Side-chain replacements in a minibinder against an Agathobaculum lysozyme family protein

The target was a lysozyme family protein from Agathobaculum, possibly a single domain of it.

Target sequence: KSGGVKVTYKNEISIAENGGWRYNYGNMFYVRLVKQYNGGLSSDIQQRIAAIAQDSQSYGIPAVGGQCERWAEEVYRAAGVQVNNWCCAGRNRVTNVVSTDSSNIPIGAMVYNDPAVYSSGTICGQCHINAGHVGIYIGNGMIISNIGGCATDTLESWTSYYGFGGWGWGGATVN

Starting binder: VIDLTPDQARALVSIYRRDLRANIGDPELRELSIDSMREMMAEAAGLDPSEFRNDDGKPDDEKFEAFLAELESIQ

Here is the predicted structure of the unmutated complex.
């Protein structure tokens, strides 16, 4: 495995010769994956996300039952962070997960359930994925999420119930 | 052009495999769920989802497993 990449259908990826490999139709090829934005949010913005998550009703963000994903997205928007409208936590999770390392979750990150642990039986009518659950890591081992009212839990308690699938930034983009 | 980091690539594979273990009793709904997840992963990687379908438009398991292996091999 060298660092060479060959685009099979688009010119979005530059190709460099692998050390000693030569590409042709019958040899070997690699596809360079298009990078997904993983947030790259400043420390100030991360702290603002956590602060708003802890006081979301004061920002006009209701904690409507069944809308854990929308709540998290509205917290991000109130912090000035653009995110897509994802149909459920499951679509967010499958599309936007950045890491499965629970030991270094950044403040403000979205934290996704493990669908093998918590699936609730709810399948999203739009994407057909287990809807799941999402919360926001607010530091000091604590997560807050909308369960029909905001609930703050230790990371240990939250992940014991929902499992830990990973963390990410909801596909957020920053300037 | 945007690349996935190795950690992001492995996280995508990890969550896909965990979602496969989620219980969906209805076989047709399960097939739709798998197809949807594969399309989302392809889009996250900047690929055309049709890369992972056979000529009938159904999921091609061999192509998708090759994609997963590629994601797991990123350094």
């Amino acid at each position: 495995k060298s660092g060479g990449v060959k685009v099979t259908y688009k010119n979005e990826i530059s190709i460099a010769e692998n050390g000693g490999w030569r590409y042709n139709y019958g040899n070997m090829f690699y596809v360079r994956l298009v990078k997904q934005y993983n947030g790259g949010l400043s420390s100030d913005i991360q702290q603002r996300i956590a602060a708003i998550a802890q006081d979301s009703q004061s920002y006009g963000i209701p904690a409507v039952g069944g809308q854990c994903e929308r709540w998290a997205e509205e917290v991000y928007r109130a912090a000035g962070v653009q995110v897509n409208n994802w149909c459920c936590a499951g679509r967010n999770r499958v599309t936007n997960v950045v890491s499965t390392d629970s030991s270094n979750i950044p403040i403000g990150a979205m934290v996704y359930n493990d669908p093998a642990v918590y699936s609730s039986g709810t399948i999203c009518g739009q994407c057909h994925i287990n809807a799941g659950h999402v919360g926001i890591y607010i530091g000091n081992g604590m997560i807050i999420s909308n369960i029909g009212g905001c609930a703050t839990d230790t990371l240990e308690s939250w992940t014991s119930y929902y499992g830990f699938g990973g963390w990410g930034w909801g596909g957020a983009t920053v300037n | 052009v945007i690349d996935l980091t190795p950690d992001q690539a492995r996280a995508l594979v990890s969550i896909y495999r965990r979602d496969l273990r989620a219980n969906i009793g209805d076989p047709e709904l399960r097939e739709l769920s798998i197809d949807s997840m594969r399309e989302m992963m392809a889009e996250a990687a900047g690929l055309d989802p049709s890369e992972f379908r056979n000529d009938d438009g159904k999921p091609d398991d061999e192509k998708f497993e090759a994609f997963l292996a590629e994601l797991e091999s990123i350094q």

However plausible, the structures and binding effects described here were computed, not measured.

1. The first mutant combined S to Y at position 33 with A to R at position 44, both in helix 2. S33 had packed against target H128 and hydrogen-bonded to its backbone, while A44 grazed target T95. The mutant was predicted to be a better binder and became the template. In a shifted pose, Y33 lay against target I123, I129 and N130, and R44 hydrogen-bonded to the backbone of target V94, T95 and V97. The longer side chains probably outweighed the lost backbone bond between binder Q8 and target V98, although their contributions were not separated here.

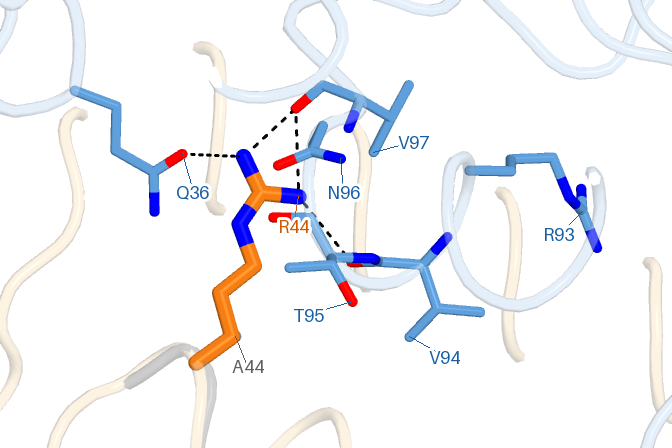
A to R at position 44 in the new pose, with the old side chain gray, the new one orange and target residues, including V94 to V97, blue. These views use one predicted model apiece and draw its polar contacts as dashes; the description keeps to bonds found in a majority of the models.

2. R to K at position 21 altered a helix 1 residue that only brushed target A116. The predicted effect on binding was a gain, and K21 was carried forward. Lysine kept both the positive charge and the marginal contact, so the contacts did not explain the improvement.

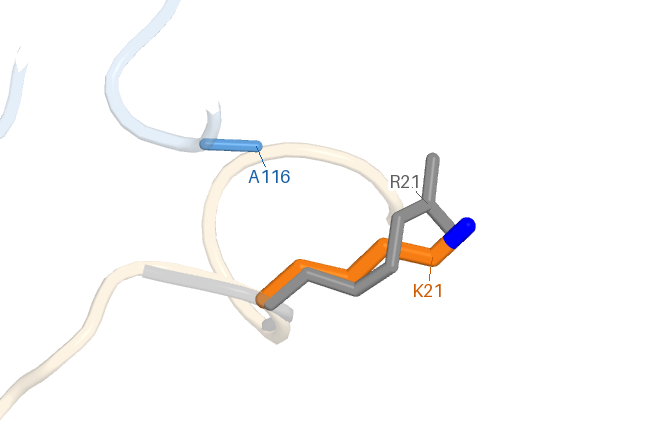
R to K at position 21, beside target A116.

3. R to S at position 18, Y to R at position 33 and R to M at position 44 came together. In the template, R18 of helix 1 formed a salt bridge with target D114, Y33 covered target I123, I129 and N130, and R44 bonded to the target backbone. With these replacements, the modelled complex was much weaker. S18 hydrogen-bonded to D114, R33 lost N130, and M44 merely rested on target V94 and T95. Any of these lost polar interactions could have contributed.

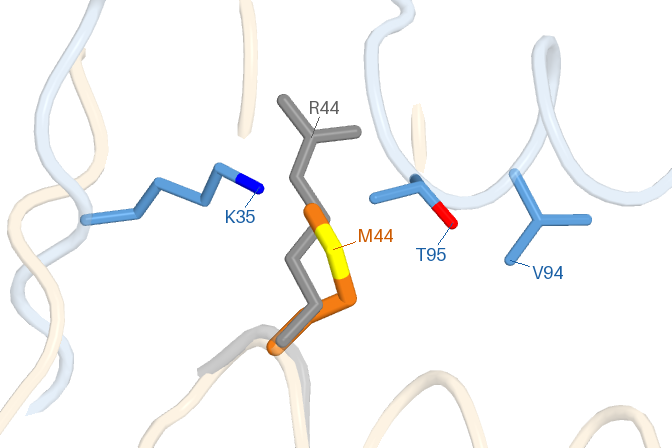
R to M at position 44 in the new pose, with target K35, V94 and T95.

4. M to W at position 40 enlarged a helix 2 residue lying against target R91 and I129. This mutant was predicted to bind far worse. W40 kept both neighbours and added target C127, but the binder moved and its Y33 lost a hydrogen bond to the backbone of target N130. The rigid indole was probably too bulky for the original arrangement.

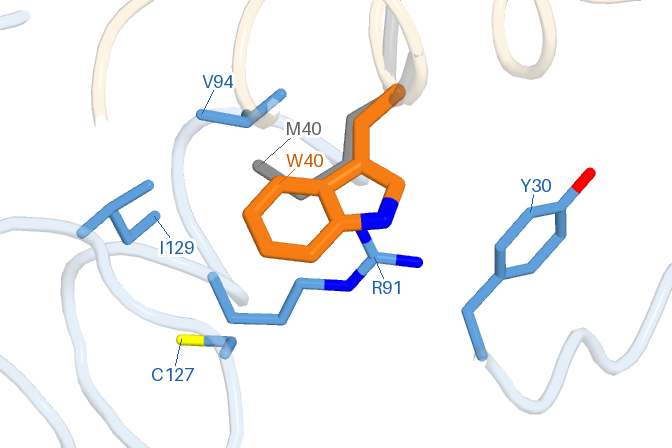
M to W at position 40 in the new pose, with target R91, C127 and I129.

5. A to F at position 11 was paired with L to V at position 12, in helix 1. A11 had sat against target V97 and S99, and L12 against target V94. The computed result was a large loss of binding. No reliable pose emerged, so crowding by phenylalanine and the shorter reach of valine remained conjectures.

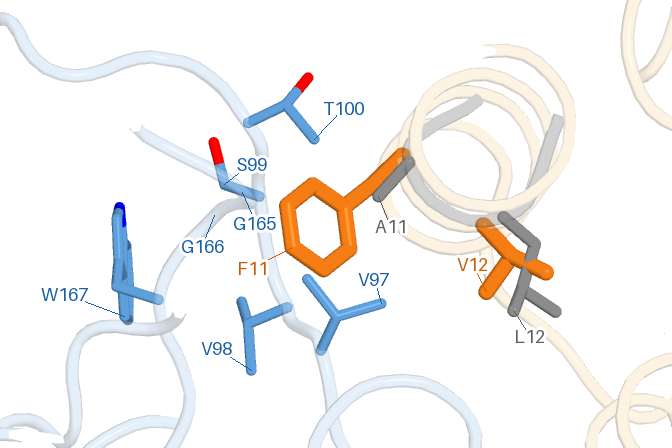
A to F at position 11 and L to V at position 12, overlaid on the template pose near target V97 to T100.

6. The next mutant carried L to Y at position 12, A to L at position 22 and S to I at position 36. L12 had touched target V94, the loop residue A22 had touched target P115, and S36 of helix 2 had hydrogen-bonded to the backbone of target C127. Once these were introduced, the predicted complex was far weaker. Y12 bonded to the backbone of target T95, L22 reached target A116, and I36 met target R91 and I129. Isoleucine lacks serine's hydroxyl, and the added bulk may have displaced the binder, whose Y33 left target I123.

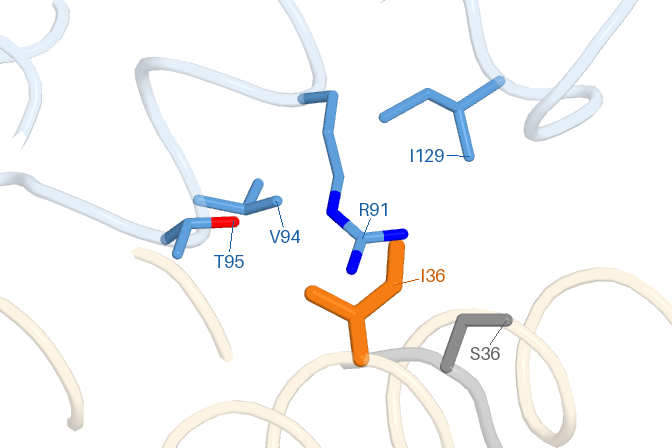
S to I at position 36 in the new pose, with target R91, V94, T95 and I129.

7. R to S at position 44 shortened the side chain that bonded to the backbone of target V94, T95 and V97. The prediction was of a much worse binder. S44 scarcely reached V94 and T95, and fresh helix 1 contacts with target V97 and V98 did not compensate. As a lone replacement, it suggested that the arginine's bonds and packing anchored the interface.

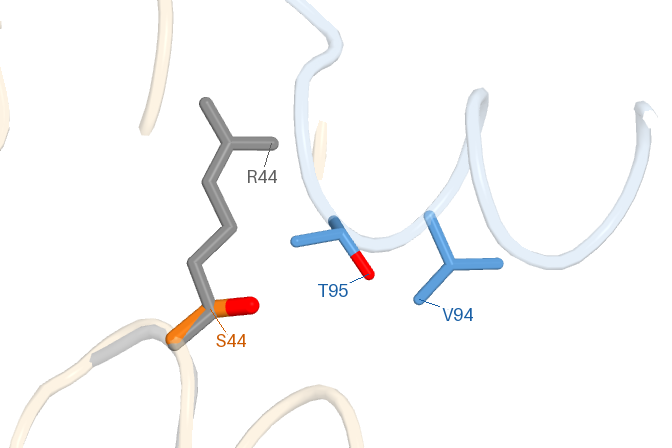
R to S at position 44 in the new pose, with target V94 and T95.

8. L to V at position 12 accompanied S to T at position 36, where the old residues had contacted target V94 and the backbone of target C127, respectively. The binding prediction was a large loss. The binder could not be placed with confidence, leaving the cause unclear, although both new residues are beta-branched and generally less suited to helices.

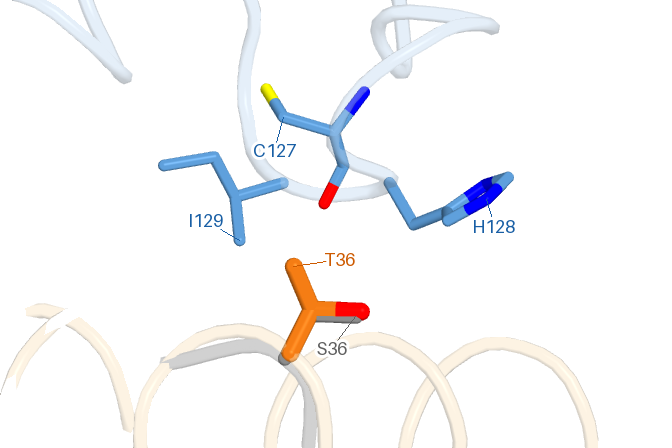
S to T at position 36, overlaid on the template pose near target C127, H128 and I129.

9. R to K at position 44 exchanged the basic residue lying along target V94 to V97 for another. With lysine in place, the complex was computed to be much weaker. No dependable pose was found. Positive charge alone appeared insufficient, probably because a single amine cannot span several backbone carbonyls as a guanidinium group can.

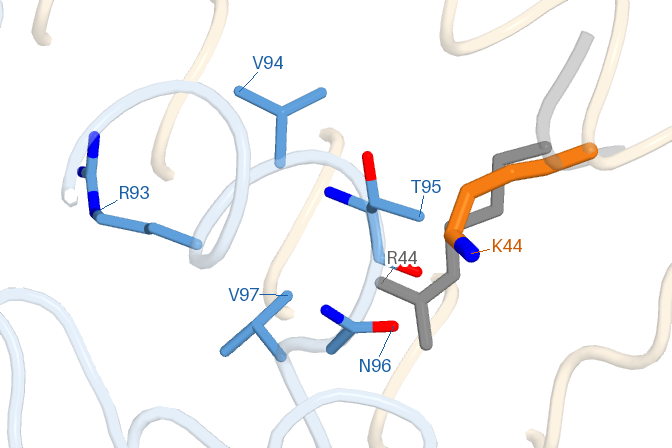
R to K at position 44, overlaid on the template pose near target R93 to V97.

10. R to N at position 18 and R to A at position 44 were joined by K to Q at position 63. The arginines had engaged target D114 and V94 to V97, whereas K63 of helix 3 had no consistent partner. This mutant was expected to bind far worse. N18 only skimmed D114, A44 touched target T95, and Q63 met target F29 in a shifted pose. Binder Q8 regained its backbone bond with target V98, which apparently could not offset the loss of both arginines.

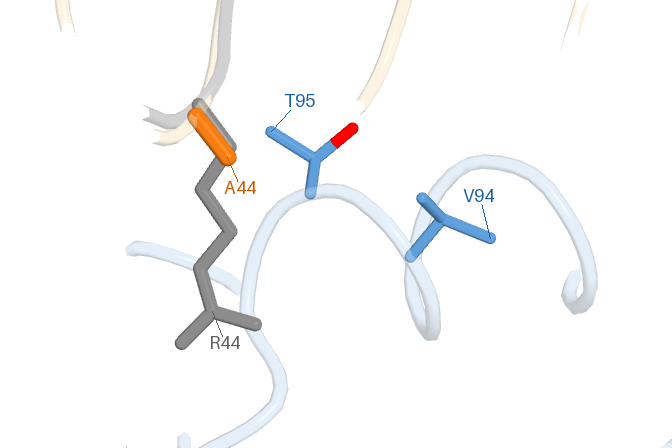
R to A at position 44 in the new pose, with target V94 and T95.

11. N to Y at position 23, in a loop, was combined with E to Y at position 43, in helix 2. The old residues had lightly touched target S119 and R91, respectively. The predicted outcome was a large loss. Without a credible pose, contacts offered no explanation, though removing a negative charge near R91 may have mattered.

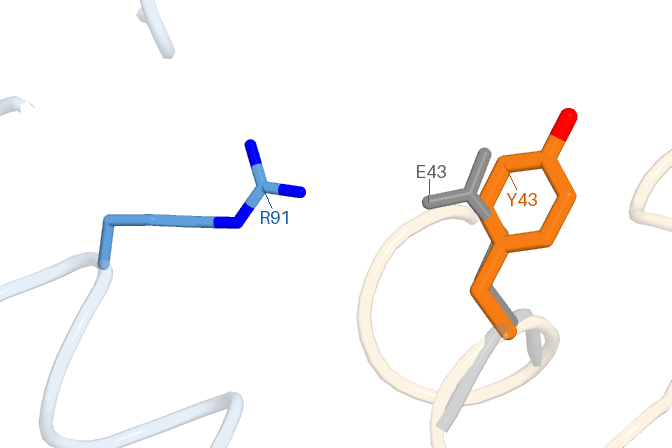
E to Y at position 43, overlaid on the template pose near target R91.

12. Q to E at position 8, L to R at position 32 and M to I at position 40 were made together. Q8 of helix 1 had grazed target V97 and V98, L32 of helix 2 had rested on target H128, and M40 on target R91 and I129. With these replacements, the modelled complex was tighter, and this mutant became the template. E8 formed a backbone-to-backbone hydrogen bond with V98, binder R32 retained H128, and I40 packed against R91 and target V94. Binder E43 also gained a salt bridge with R91, while Y33 lost its bond to target N130. Better seating of both helices was plausible, but no single replacement could be credited.

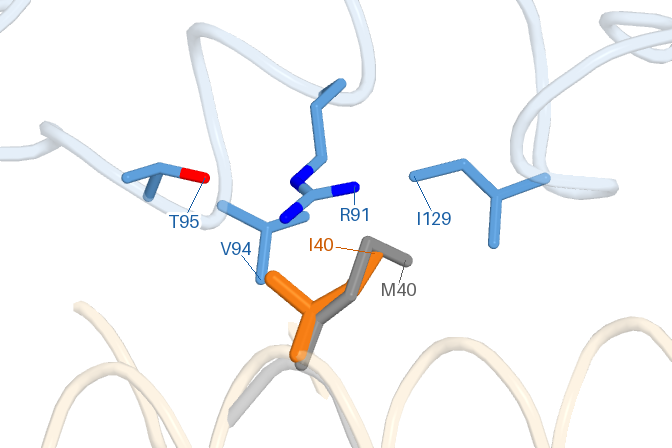
M to I at position 40, with target R91, V94, T95 and I129.

13. E to K at position 8 and L to F at position 12 altered residues that had engaged target V98 and V94, respectively. The mutant was predicted to be a far poorer binder. The pose moved, K8 touched V98 without the backbone bond, and F12 found no stable partner. Charge reversal, an ill-fitting ring or both may have unseated helix 1.

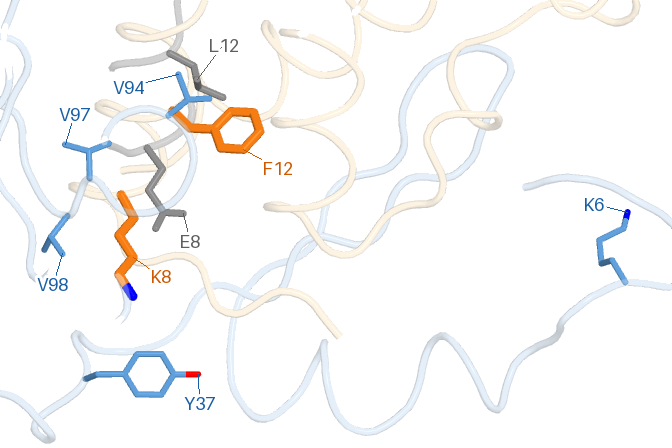
E to K at position 8 and L to F at position 12, with target V94, V97 and V98.

14. D to H at position 3, I to R at position 15 and R to L at position 44 followed. The loop residue D3 had brushed target K35, I15 of helix 1 had packed against target R93 and V94, and R44 had bonded to the target backbone. The computed effect was a large loss. H3 hydrogen-bonded to target E12, R15 moved to target V97, and L44 lay against target L33, V94 and T95, while binder E8 left target V98. Leucine could not replace the arginine's hydrogen bonds, and a charge at the formerly hydrophobic position 15 may have added to the cost.

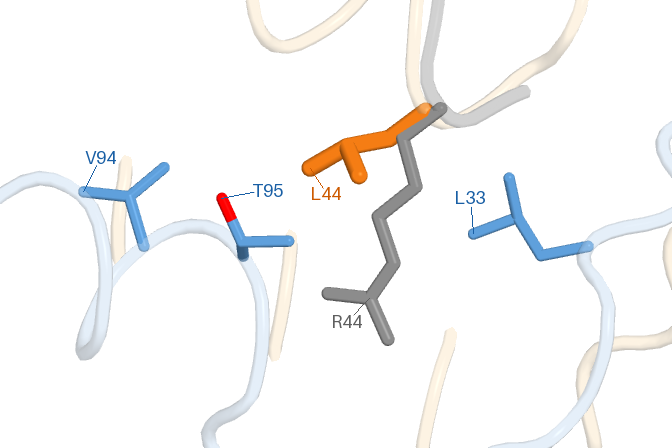
R to L at position 44 in the new pose, with target L33, V94 and T95.

15. R to K at position 18 changed the salt-bridge partner of target D114. When it was introduced, the predicted complex was weaker. K18 preserved the bridge, but binder A22 lost contact with target P115. Arginine's reach and shape may have positioned the nearby loop more favorably.

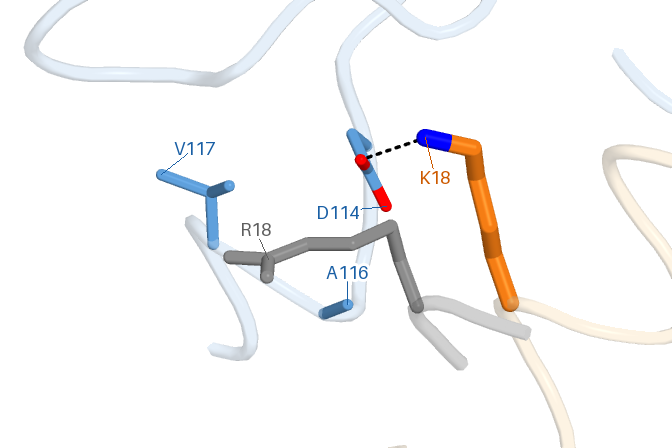
R to K at position 18, with target D114, A116 and V117.

16. Y to F at position 33, R to K at position 44 and Q to E at position 75 were combined. Y33 had covered target I123, I129 and N130, R44 had lain along target V94 to V97, and the terminal Q75 had grazed target R32. The mutant was predicted to bind much worse. It had no trustworthy pose, as with K44 alone in an earlier template, so lysine may have sufficed to cause the loss.

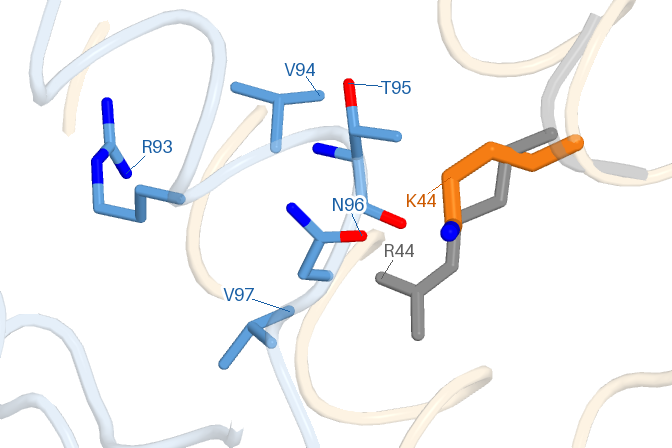
R to K at position 44, overlaid on the template pose beside target R93 to V97.

The best design was mutant 12, which carried E8, K21, R32, Y33, I40 and R44 and was predicted to bind far better than the starting binder.

Final sequence: VIDLTPDEARALVSIYRRDLKANIGDPELRERYIDSMREIMAERAGLDPSEFRNDDGKPDDEKFEAFLAELESIQ

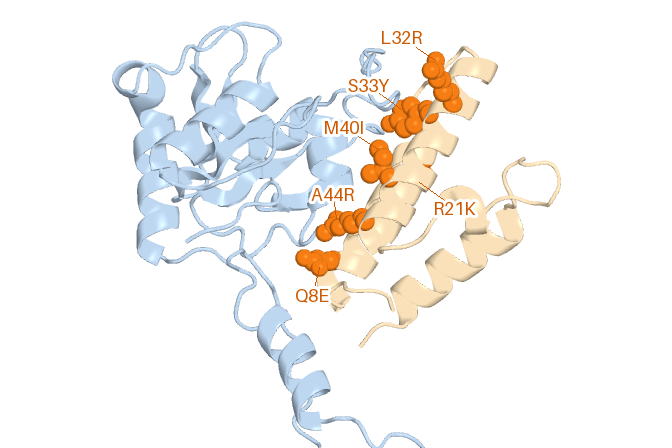
The final complex, with the target pale blue, the binder pale orange and side chains differing from the start as orange spheres.

The predictions most clearly favored arginine at binder position 44, hydrogen-bonded to the backbone of target V94, T95 and V97. They also preferred arginine to lysine at position 18, opposite target D114, but lysine to arginine at the peripheral position 21. The favored interface placed the nonpolar binder residues A11, L12, I15, M37 and I40 around target V94 and V97, and the aromatic Y33 over target I123 and I129. The acidic binder residues D19 and E43 paired with target R93 and R91, while the small, polar S36 and the backbone of E8 bonded to the target backbone at C127 and V98, respectively.

The predictions disfavored every alternative tried at position 44, even lysine, as well as tryptophan at position 40. Valine or aromatic residues at position 12 and beta-branched residues at position 36 also appeared best avoided, although these were examined only alongside other replacements.